The target is glutamyl-tRNA amidotransferase from a Chloroflexota bacterium.

Target sequence: MTLMQRIEAAMREAMKARDERRTQTLRMAIAAAQNRRIELRRDLTDDDVVEIVGKQVKQRRESEELFRTGARPELAEREAAEAAILGEFLPEPLAADEIERLVRAAIVDTGAAGPADLGRVMGRVAPQVRGRADGRALSELVRTLLSERGSSG

Starting nanobody sequence: QVQLQESGGGSVQAGGSLTLSCAASGYTSSSYVIGWFRQAPGKENEGVAAILISDGRTTYADSVKGRFTISRDNAKDTVYLRMNSLKPEDTAIYYCASKEILYNGIVDGFYWGQGTQVTVSS

Computed backbone of the complex, before any changes:
Amino acid sequence: MTLMQRIEAAMREAMKARDERRTQTLRMAIAAAQNRRIELRRDLTDDDVVEIVGKQVKQRRESEELFRTGARPELAEREAAEAAILGEFLPEPLAADEIERLVRAAIVDTGAAGPADLGRVMGRVAPQVRGRADGRALSELVRTLLSERGSSG
Amino acid sequence: QVQLQESGGGSVQAGGSLTLSCAASGYTSSSYVIGWFRQAPGKENEGVAAILISDGRTTYADSVKGRFTISRDNAKDTVYLRMNSLKPEDTAIYYCASKEILYNGIVDGFYWGQGTQVTVSS
């Protein structure tokens, strides 16, 4: 069963259970996946679906923090609940220390010496963390660690 | 490194207006919430207003809605809090704060300014 099939089945079960929040949340994810399939002009792989769902989770976490910072906790709780529903379909996110360990290993494995080597390090580590870490945050960590390495003679 | 510097605090009579500024620099992502908190003497911190940088959405605490406006100058890395119809209960130290939102809601980088005093006399 593909990841997309699992999401679709979960939405149908939520409809039967009259779970309105779960149904609406999953319907939005399915719509985003359908739009992406049209853009790509090919069927989606499970990796494609993980990327789409991961973006949906991030958007809800952004809204959650907006509402918490602006003292709207009831709205923040709604966003958190939707993010949790979508998160059921993602692999478990990596802890910050595990991401750092993987990045440091990739720097060693590629022989990277400084910031000019960012692309090579990213090419090594990005596949290992797909769907489990933010790509921009990963890139920034790699850049930071390469700057530290480049300062040593 | 993200740096936040507040300015624009001061003393004003009730019914008056002030605009606070938060100069924000060092961001490397577009997924930030920047907002204002305040702490009155003897009270807990409370959120006042926030803006999500990625799409410009704003939200406000009920106690300030309709009186305060948060905005961002896209040509400058500055977030403003325009405070109108000020009341003595708005007296507090106002802090600019920001958070970066990562994948799955992990917050990386929680930054806090030094604060600026706002005093509203009756």
């Amino acid at each position: 069963m593909t990841l997309m099939q699992r999401i679709e089945a979960a939405m149908r079960e939520a409809m039967k259970a009259r779970d309105e929040r779960r149904t609406q949340t999953l319907r939005m994810a399915i719509a985003a996946a359908q739009n992406r399939r049209i853009e790509l002009r090919r069927d989606l792989t499970d990796d494609d679906v993980v990327e789409i769902v991961g973006k949906q989770v991030k958007q809800r976490r952004e809204s959650e923090e907006l509402f918490r910072t602006g003292a709207r906790p009831e709205l923040a709780e709604r966003e958190a609940a939707e993010a949790a529903i979508l998160g059921e379909f993602l692999p478990e996110p990596l802890a910050a220390d595990e991401i750092e360990r993987l990045v440091r290993a990739a720097i060693v494995d590629t022989g990277a010496a400084g910031p000019a080597d960012l692309g090579r390090v990213m090419g090594r580590v990005a596949p290992q963390v797909r769907g489990r870490a933010d790509g921009r945050a990963l890139s920034e960590l790699v850049r930071t660690l390469l700057s530290e390495r480049g300062s040593s003679g | 490194q993200v740096q936040l510097q507040e300015s624009g605090g001061g003393s004003v009579q009730a019914g008056g207006s002030l605009t606070l500024s938060c100069a924000a620099s060092g961001y490397t992502s577009s997924s930030y919430v920047i907002g204002w908190f305040r702490q009155a003497p003897g009270k807990e911190n409370e959120g006042v207003a926030a803006i999500l940088i990625s799409d410009g959405r704003t939200t406000y605490a009920d106690s300030v809605k309709g009186r305060f406006t948060i905005s961002r100058d896209n040509a400058k890395d500055t977030v403003y809090l325009r405070m109108n119809s000020l009341k003595p209960e708005d007296t507090a130290i106002y802090y600019c704060a920001s958070k970066e939102i990562l994948y799955n809601g992990i917050v990386d980088g929680f930054y806090w300014g030094q604060g600026t005093q706002v005093t509203v006399s009756s």

Every structure and every change in binding described here is computed rather than measured.

## Variant 1: positions 50 and 101

The starting nanobody is the first template, the design on which substitutions are made. Alanine 50 to leucine in its CDR2 loop accompanies isoleucine 101 to glutamine in CDR3. The template has no reliable placement on the target, so the old contacts are unknown. What the pair does, basically, is reduce predicted binding. The variant cannot be placed reliably either, so contacts offer no explanation.

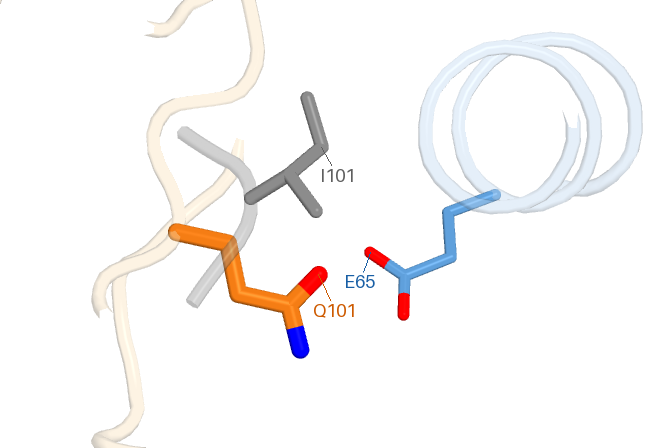
Isoleucine 101 to glutamine near target Glu65, with the template overlaid on the variant's pose (old side chain gray, new orange, target residues blue). These views use one predicted model apiece and draw its polar contacts as dashes; the text goes by what most predictions agree on, which may be fewer bonds.

## Variant 2: positions 33 and 54

Valine 33 to lysine in CDR1 and serine 54 to lysine in CDR2 put long, positive side chains at sites with no known contacts. Against the template, predicted binding is weaker. The pose stays uncertain, and neither lysine is kept.

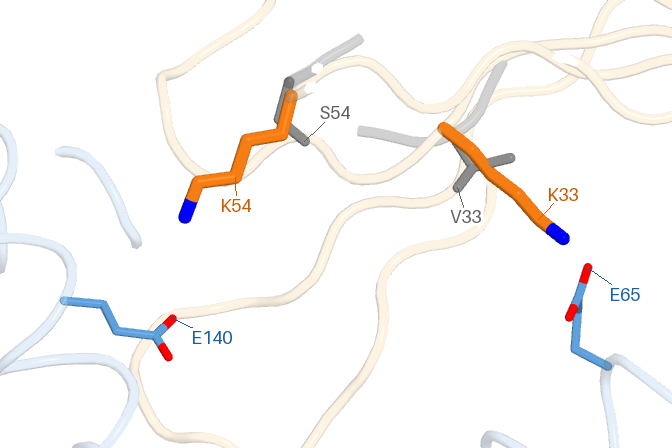
Valine 33 to lysine and serine 54 to lysine, overlaid on the variant's pose, with target Glu65 and Glu140.

## Variant 3: positions 31 and 103

Serine 31 to proline restricts the CDR1 backbone, while tyrosine 103 to arginine trades a CDR3 ring for a charge. The predicted consequence for complex formation is a loss. Without a dependable pose before or after, the cause remains open.

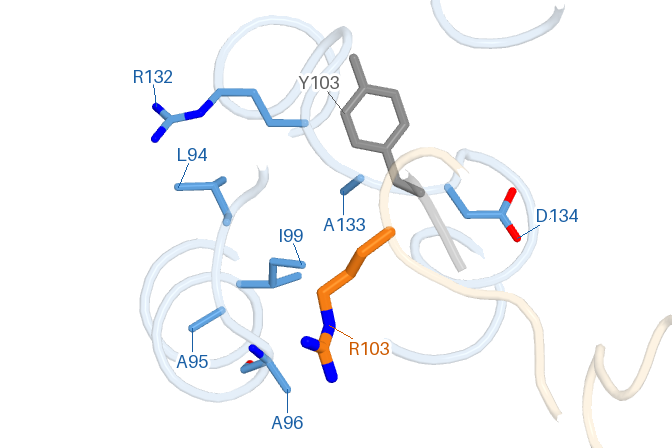
Tyrosine 103 to arginine, overlaid on the variant's pose, near target Leu94, Arg132 and Asp134.

## Variant 4: positions 101 and 104

Isoleucine 101 to tyrosine and asparagine 104 to glutamine enlarge two CDR3 residues whose partners are unknown. Together they make modelled binding weaker. No trustworthy interface emerges to say why, and the template stands.

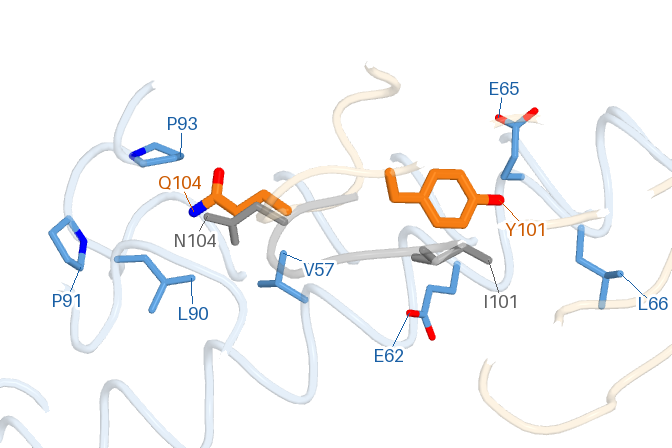
Isoleucine 101 to tyrosine and asparagine 104 to glutamine, with target Val57, Glu62, Leu90 and Pro93.

## Variant 5: positions 33 and 103

Still on the starting sequence, valine 33 to histidine adds a polar ring to CDR1, and tyrosine 103 to methionine removes a ring from CDR3. Predicted binding trails that of the template. Again, there are no reliable contacts to interpret.

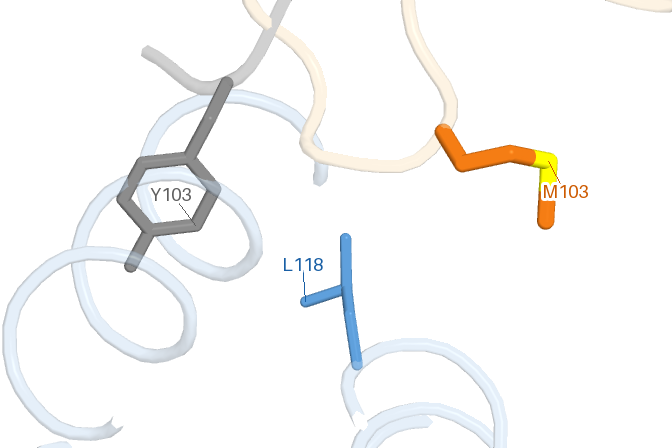
Tyrosine 103 to methionine, overlaid on the variant's pose, near target Leu118.

## Variant 6: positions 107 and 111

Valine 107 to serine and tyrosine 111 to phenylalanine alter two more CDR3 residues without known partners. What they do is boost predicted binding by a large margin, and this variant becomes the template.

The nanobody can now be placed on the target, yet neither new residue makes a consistent contact. The benefit may be indirect, perhaps through the shape of CDR3, and cannot be assigned to either substitution alone.

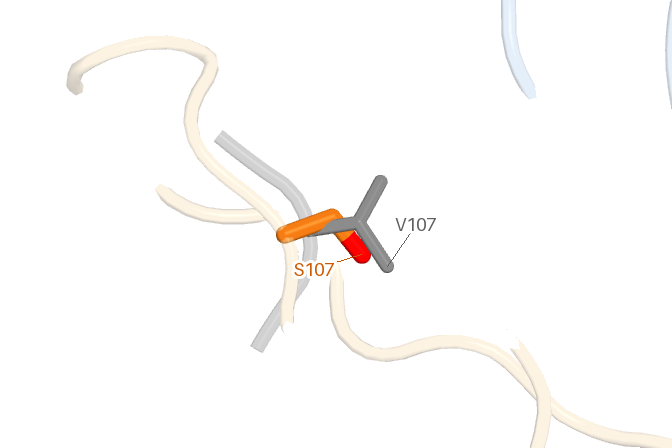
Valine 107 to serine, overlaid on the variant's pose, with no target residue close enough to draw.

## Variant 7: positions 35 and 50

Glycine 35 to valine in CDR1 joins alanine 50 to valine in CDR2. In the template, Gly35 grazes target Thr69 and Ala50 rests against it. Compared with the template, predicted binding is far weaker. The defined pose is lost, possibly because two branched side chains crowd the space that the threonine occupies.

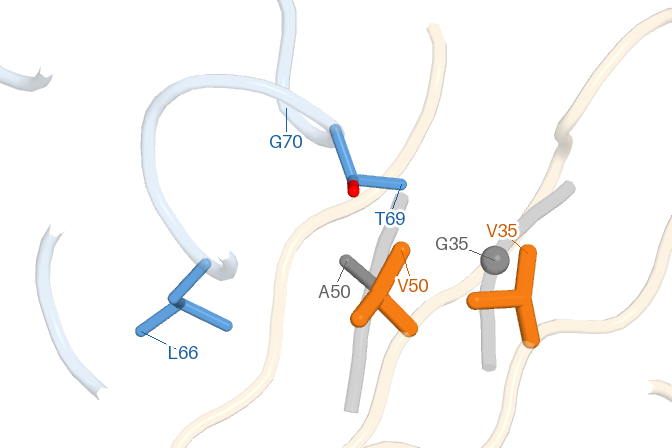
Glycine 35 to valine and alanine 50 to valine, with target Leu66, Thr69 and Gly70.

## Variant 8: positions 109 and 110

In CDR3, glycine 109 to glutamate accompanies phenylalanine 110 to arginine. Gly109 has no lasting contact, while Phe110 lies against target Thr69. The computed consequence for complex formation is a gain, and both substitutions enter the template.

Arg110 forms a salt bridge with target Glu65, whereas Glu109 finds no steady partner. Pairing opposite charges plausibly helps, but the wider interface shifts too. Binder Val48 gains a backbone hydrogen bond with target Thr69, and binder Ala50 and Asn104 meet target Leu66 and Leu90, respectively. Binder Val33 loses its packing with target Thr69, and binder Ser54 its hydrogen bond to target Glu62.

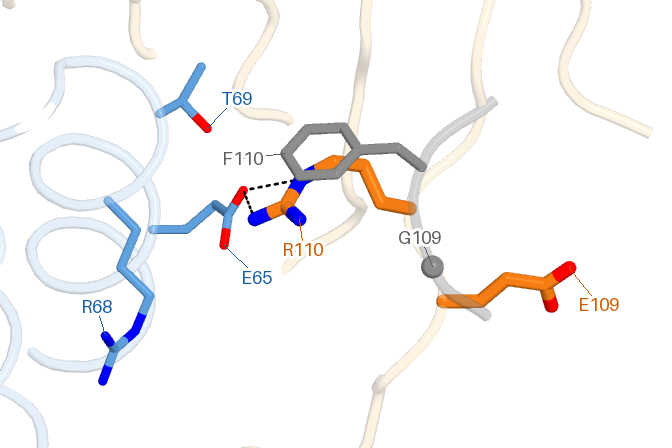
Glycine 109 to glutamate and phenylalanine 110 to arginine, with target Glu65, Arg68 and Thr69.

## Variant 9: positions 33 and 35

Valine 33 to methionine and glycine 35 to leucine both add bulk to CDR1. Val33 sits against target Glu65 and Leu66, and Gly35 just reaches target Thr69. The pair makes predicted binding much weaker. No dependable pose remains. As in variant 7, the likely lesson is that little room is available beside this target helix.

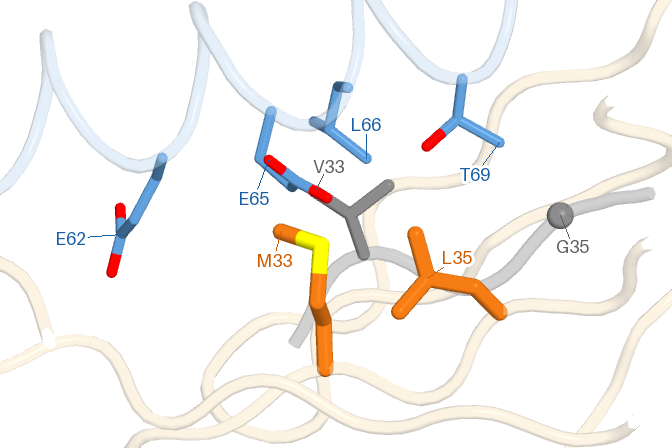
Valine 33 to methionine and glycine 35 to leucine, with target Glu62, Glu65, Leu66 and Thr69.

## Variant 10: positions 104 and 105

Asparagine 104 to valine and glycine 105 to arginine change neighbors in CDR3. Asn104 contacts target Leu90 and Pro93, while Gly105 brushes target Val57 and Arg61. Predicted binding surpasses that of the template, which this variant replaces.

Val104 keeps the asparagine's partners, adds target Gly54 and Val57, and hydrogen bonds through its backbone to target Arg61. A nonpolar side chain probably suits this hydrophobic patch better than an amide. Arg105 only skims target Arg61, Pro93 and Leu94, though it may still contribute. Elsewhere, binder Ile106 settles against target Arg61 and Glu64, and binder Val33 regains target Thr69. The contacts that binder Val48 and Ala50 gained in variant 8 disappear.

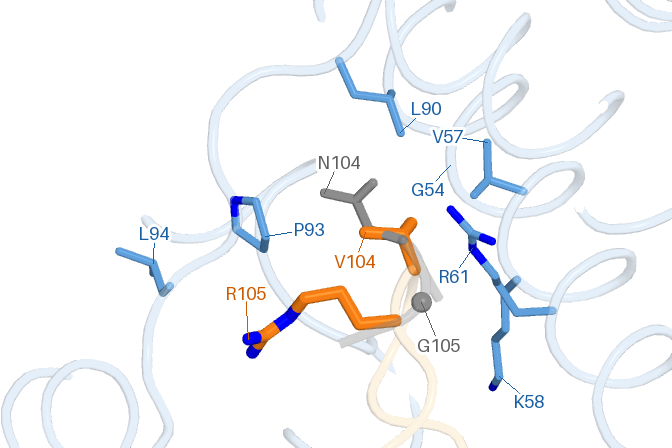
Asparagine 104 to valine and glycine 105 to arginine, with target Gly54, Val57, Arg61, Leu90 and Pro93.

## Variant 11: positions 30 and 58

Serine 30 to glutamine in CDR1 comes with threonine 58 to tyrosine in CDR2. Ser30 hydrogen bonds to target Arg136, and Thr58 lightly touches target Leu66. What the pair does is leave predicted binding about as it was, so the template stays.

Gln30 loses the hydrogen bond, and Tyr58 remains at the fringe of target Leu66. This suggests that neither position contributes much, although opposing effects could cancel.

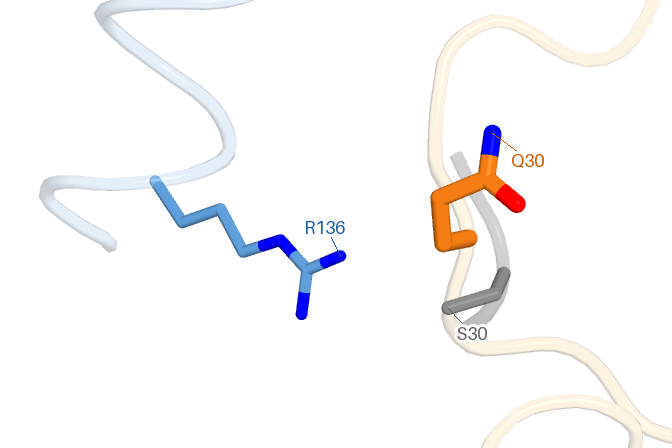
Serine 30 to glutamine, with target Arg136.

## Variant 12: positions 50 and 52

Alanine 50 to leucine and leucine 52 to glutamine both fall in CDR2. Ala50 contacts target Thr69, and Leu52 lies across target Glu62 and Leu66. Against the template, expected binding is far weaker. The pose becomes unreliable. Leu50 may be too large for its space, and polar Gln52 may cover the target's leucine poorly.

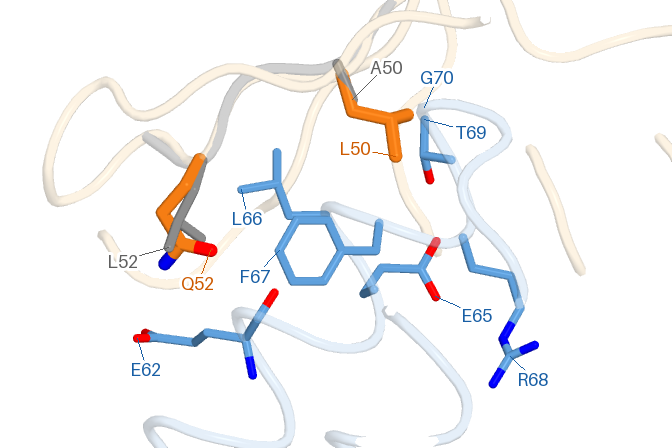
Alanine 50 to leucine and leucine 52 to glutamine, overlaid on the template's pose, with target Glu62, Leu66 and Thr69.

## Variant 13: positions 52 and 110

Leucine 52 to asparagine is paired with arginine 110 to leucine. Leu52 covers target Glu62 and Leu66, while Arg110 makes its salt bridge to target Glu65 and a hydrogen bond to target Thr69. The predicted consequence for the complex is a large loss.

The variant has no clear placement. Leucine's side chain can make neither of the arginine's polar interactions, and asparagine offers little nonpolar surface, so either substitution could be responsible.

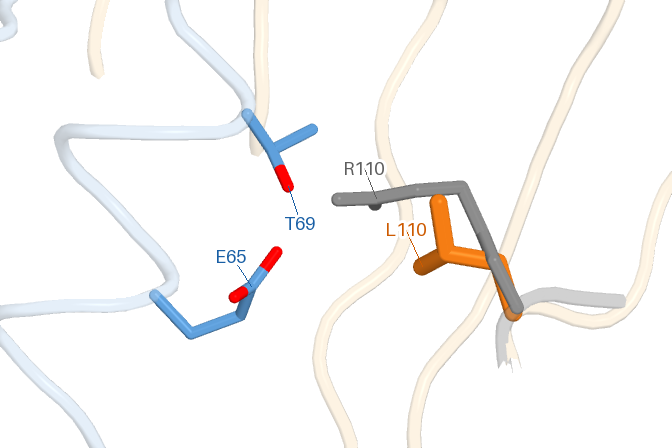
Arginine 110 to leucine, overlaid on the template's pose, with target Glu65 and Thr69.

## Variant 14: positions 103 and 110

Tyrosine 103 to serine accompanies arginine 110 to asparagine. Tyr103 nestles against target Gly54 and the target loop from Gly131 to Asp134, hydrogen bonding to the Gly131 backbone. Arg110 engages target Glu65 and Thr69. The substitutions make computed binding far weaker.

Ser103 only grazes target Lys58 and Asp134, and Asn110 holds no consistent contact. Both side chains appear too short to reach the former partners.

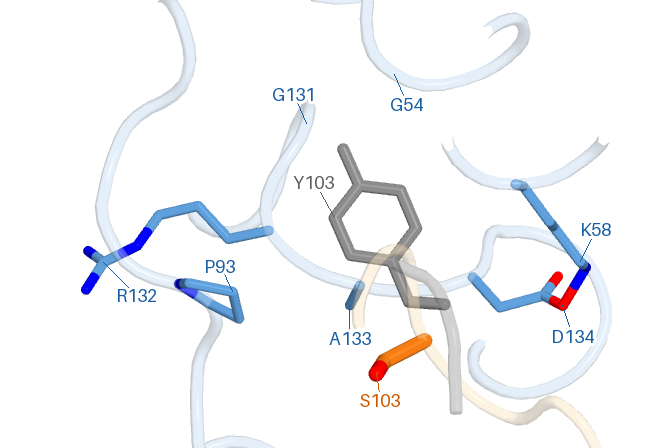
Tyrosine 103 to serine, with target Gly54, Lys58 and Gly131 through Asp134.

## Variant 15: positions 51 and 52

Isoleucine 51 to valine and leucine 52 to tyrosine alter adjacent CDR2 residues. Ile51 scarcely reaches target Leu66, whereas Leu52 presses against both it and target Glu62. Predicted binding falls far behind that of the template.

No reliable pose survives. Position 52 is the likelier cause given its closer contact, with the ring perhaps too bulky, but this pairing cannot prove it.

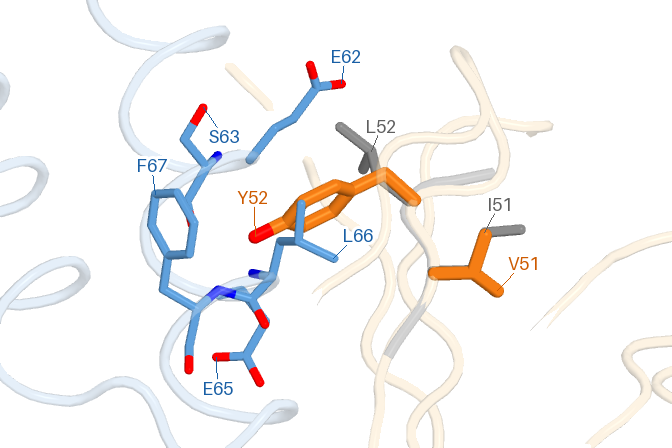
Isoleucine 51 to valine and leucine 52 to tyrosine, overlaid on the template's pose, with target Glu62, Ser63 and Leu66.

## Variant 16: positions 103 and 106

Tyrosine 103 to valine comes with isoleucine 106 to arginine. Tyr103 contacts target Gly54 and Gly131 through Asp134, and Ile106 lies along target Arg61, Glu64 and Glu65. What these substitutions do is reduce predicted binding.

Val103 meets target Gly54, Val57 and Lys58 and makes backbone hydrogen bonds to target Arg61 and Asp134, but gives up most of the loop. Arg106 forms a salt bridge with target Glu64 while sitting near the like charge of target Arg61. Binder Glu100 and Leu102 gain contacts, but binder Val104 loses target Leu90, and binder Arg110 its bond to target Thr69. Repulsion and lost contacts probably outweigh the gains.

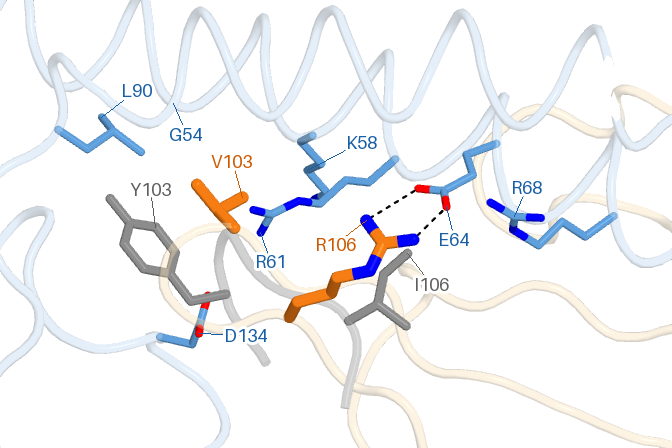
Tyrosine 103 to valine and isoleucine 106 to arginine, with target Gly54, Lys58, Arg61, Glu64 and Asp134.

## Variant 17: positions 50 and 110

Alanine 50 to aspartate joins arginine 110 to lysine. Both old residues touch target Thr69, and Arg110 also pairs with target Glu65. Relative to the template, predicted binding is far weaker.

The pose is again uncertain. Aspartate may bury a charge in a tight space, while lysine keeps arginine's charge but lacks its flat, hydrogen-bonding guanidinium group. Their effects cannot be separated.

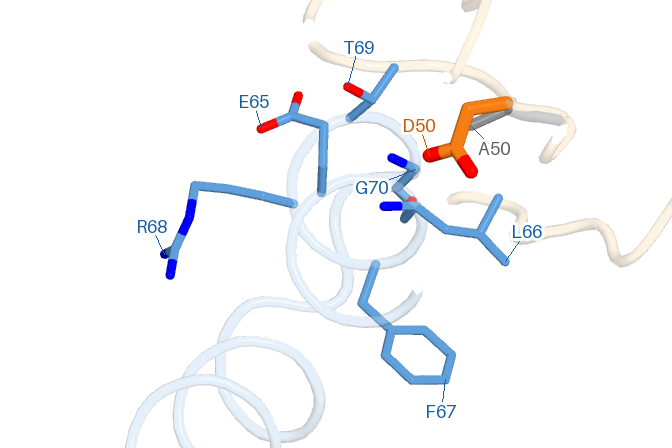
Alanine 50 to aspartate, overlaid on the template's pose, with target Glu65 through Gly70.

## What this target favors

The best design overall is variant 10: QVQLQESGGGSVQAGGSLTLSCAASGYTSSSYVIGWFRQAPGKENEGVAAILISDGRTTYADSVKGRFTISRDNAKDTVYLRMNSLKPEDTAIYYCASKEILYVRISDERFWGQGTQVTVSS

It carries the substitutions of variants 6, 8 and 10, giving Val104, Arg105, Ser107, Glu109, Arg110 and Phe111, all in CDR3. It is predicted to bind far better than the starting nanobody, with moderate confidence in the modelled interface.

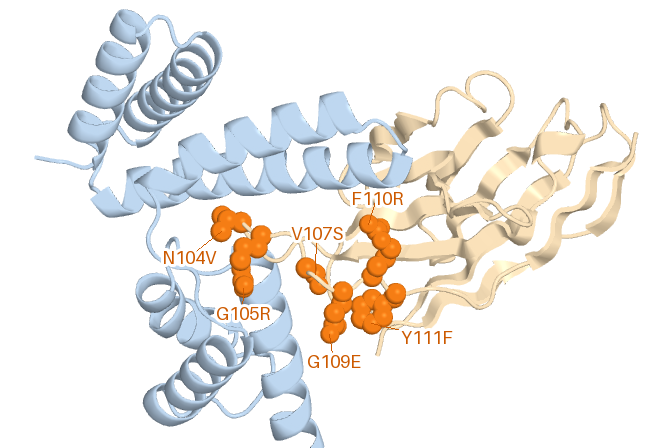
The whole final complex, with the target pale blue, the binder pale orange and side chains that differ from the start as orange spheres.

The predictions favor a binder that fits closely along the target's helical surface from Gly54 to Gly70. In CDR3, they favor tyrosine at 103 for the target's Gly131 loop, compact nonpolar valine at 104 for the patch around target Val57 and Leu90, aliphatic residues at 101 and 106 beside target Arg61, and arginine at 110 for target Glu65 and Thr69. Binder Ser107 and Phe111 are worth keeping together despite their lack of steady contacts.

In the other loops, the predictions favor valine at 33 and leucine at 52 against target Leu66, and very small residues at 35 and 50 beside target Thr69. Binder Ser31 and Ser54 hydrogen bond to target Glu62 in the final model, and binder Arg57 to target Ser63.

The predictions argue against added bulk at 33, 35 or 50, polar or aromatic replacements at 52, giving up Tyr103 or Arg110, and a positive charge at 106. Because every substitution is tested with a partner, each of these preferences remains an inference.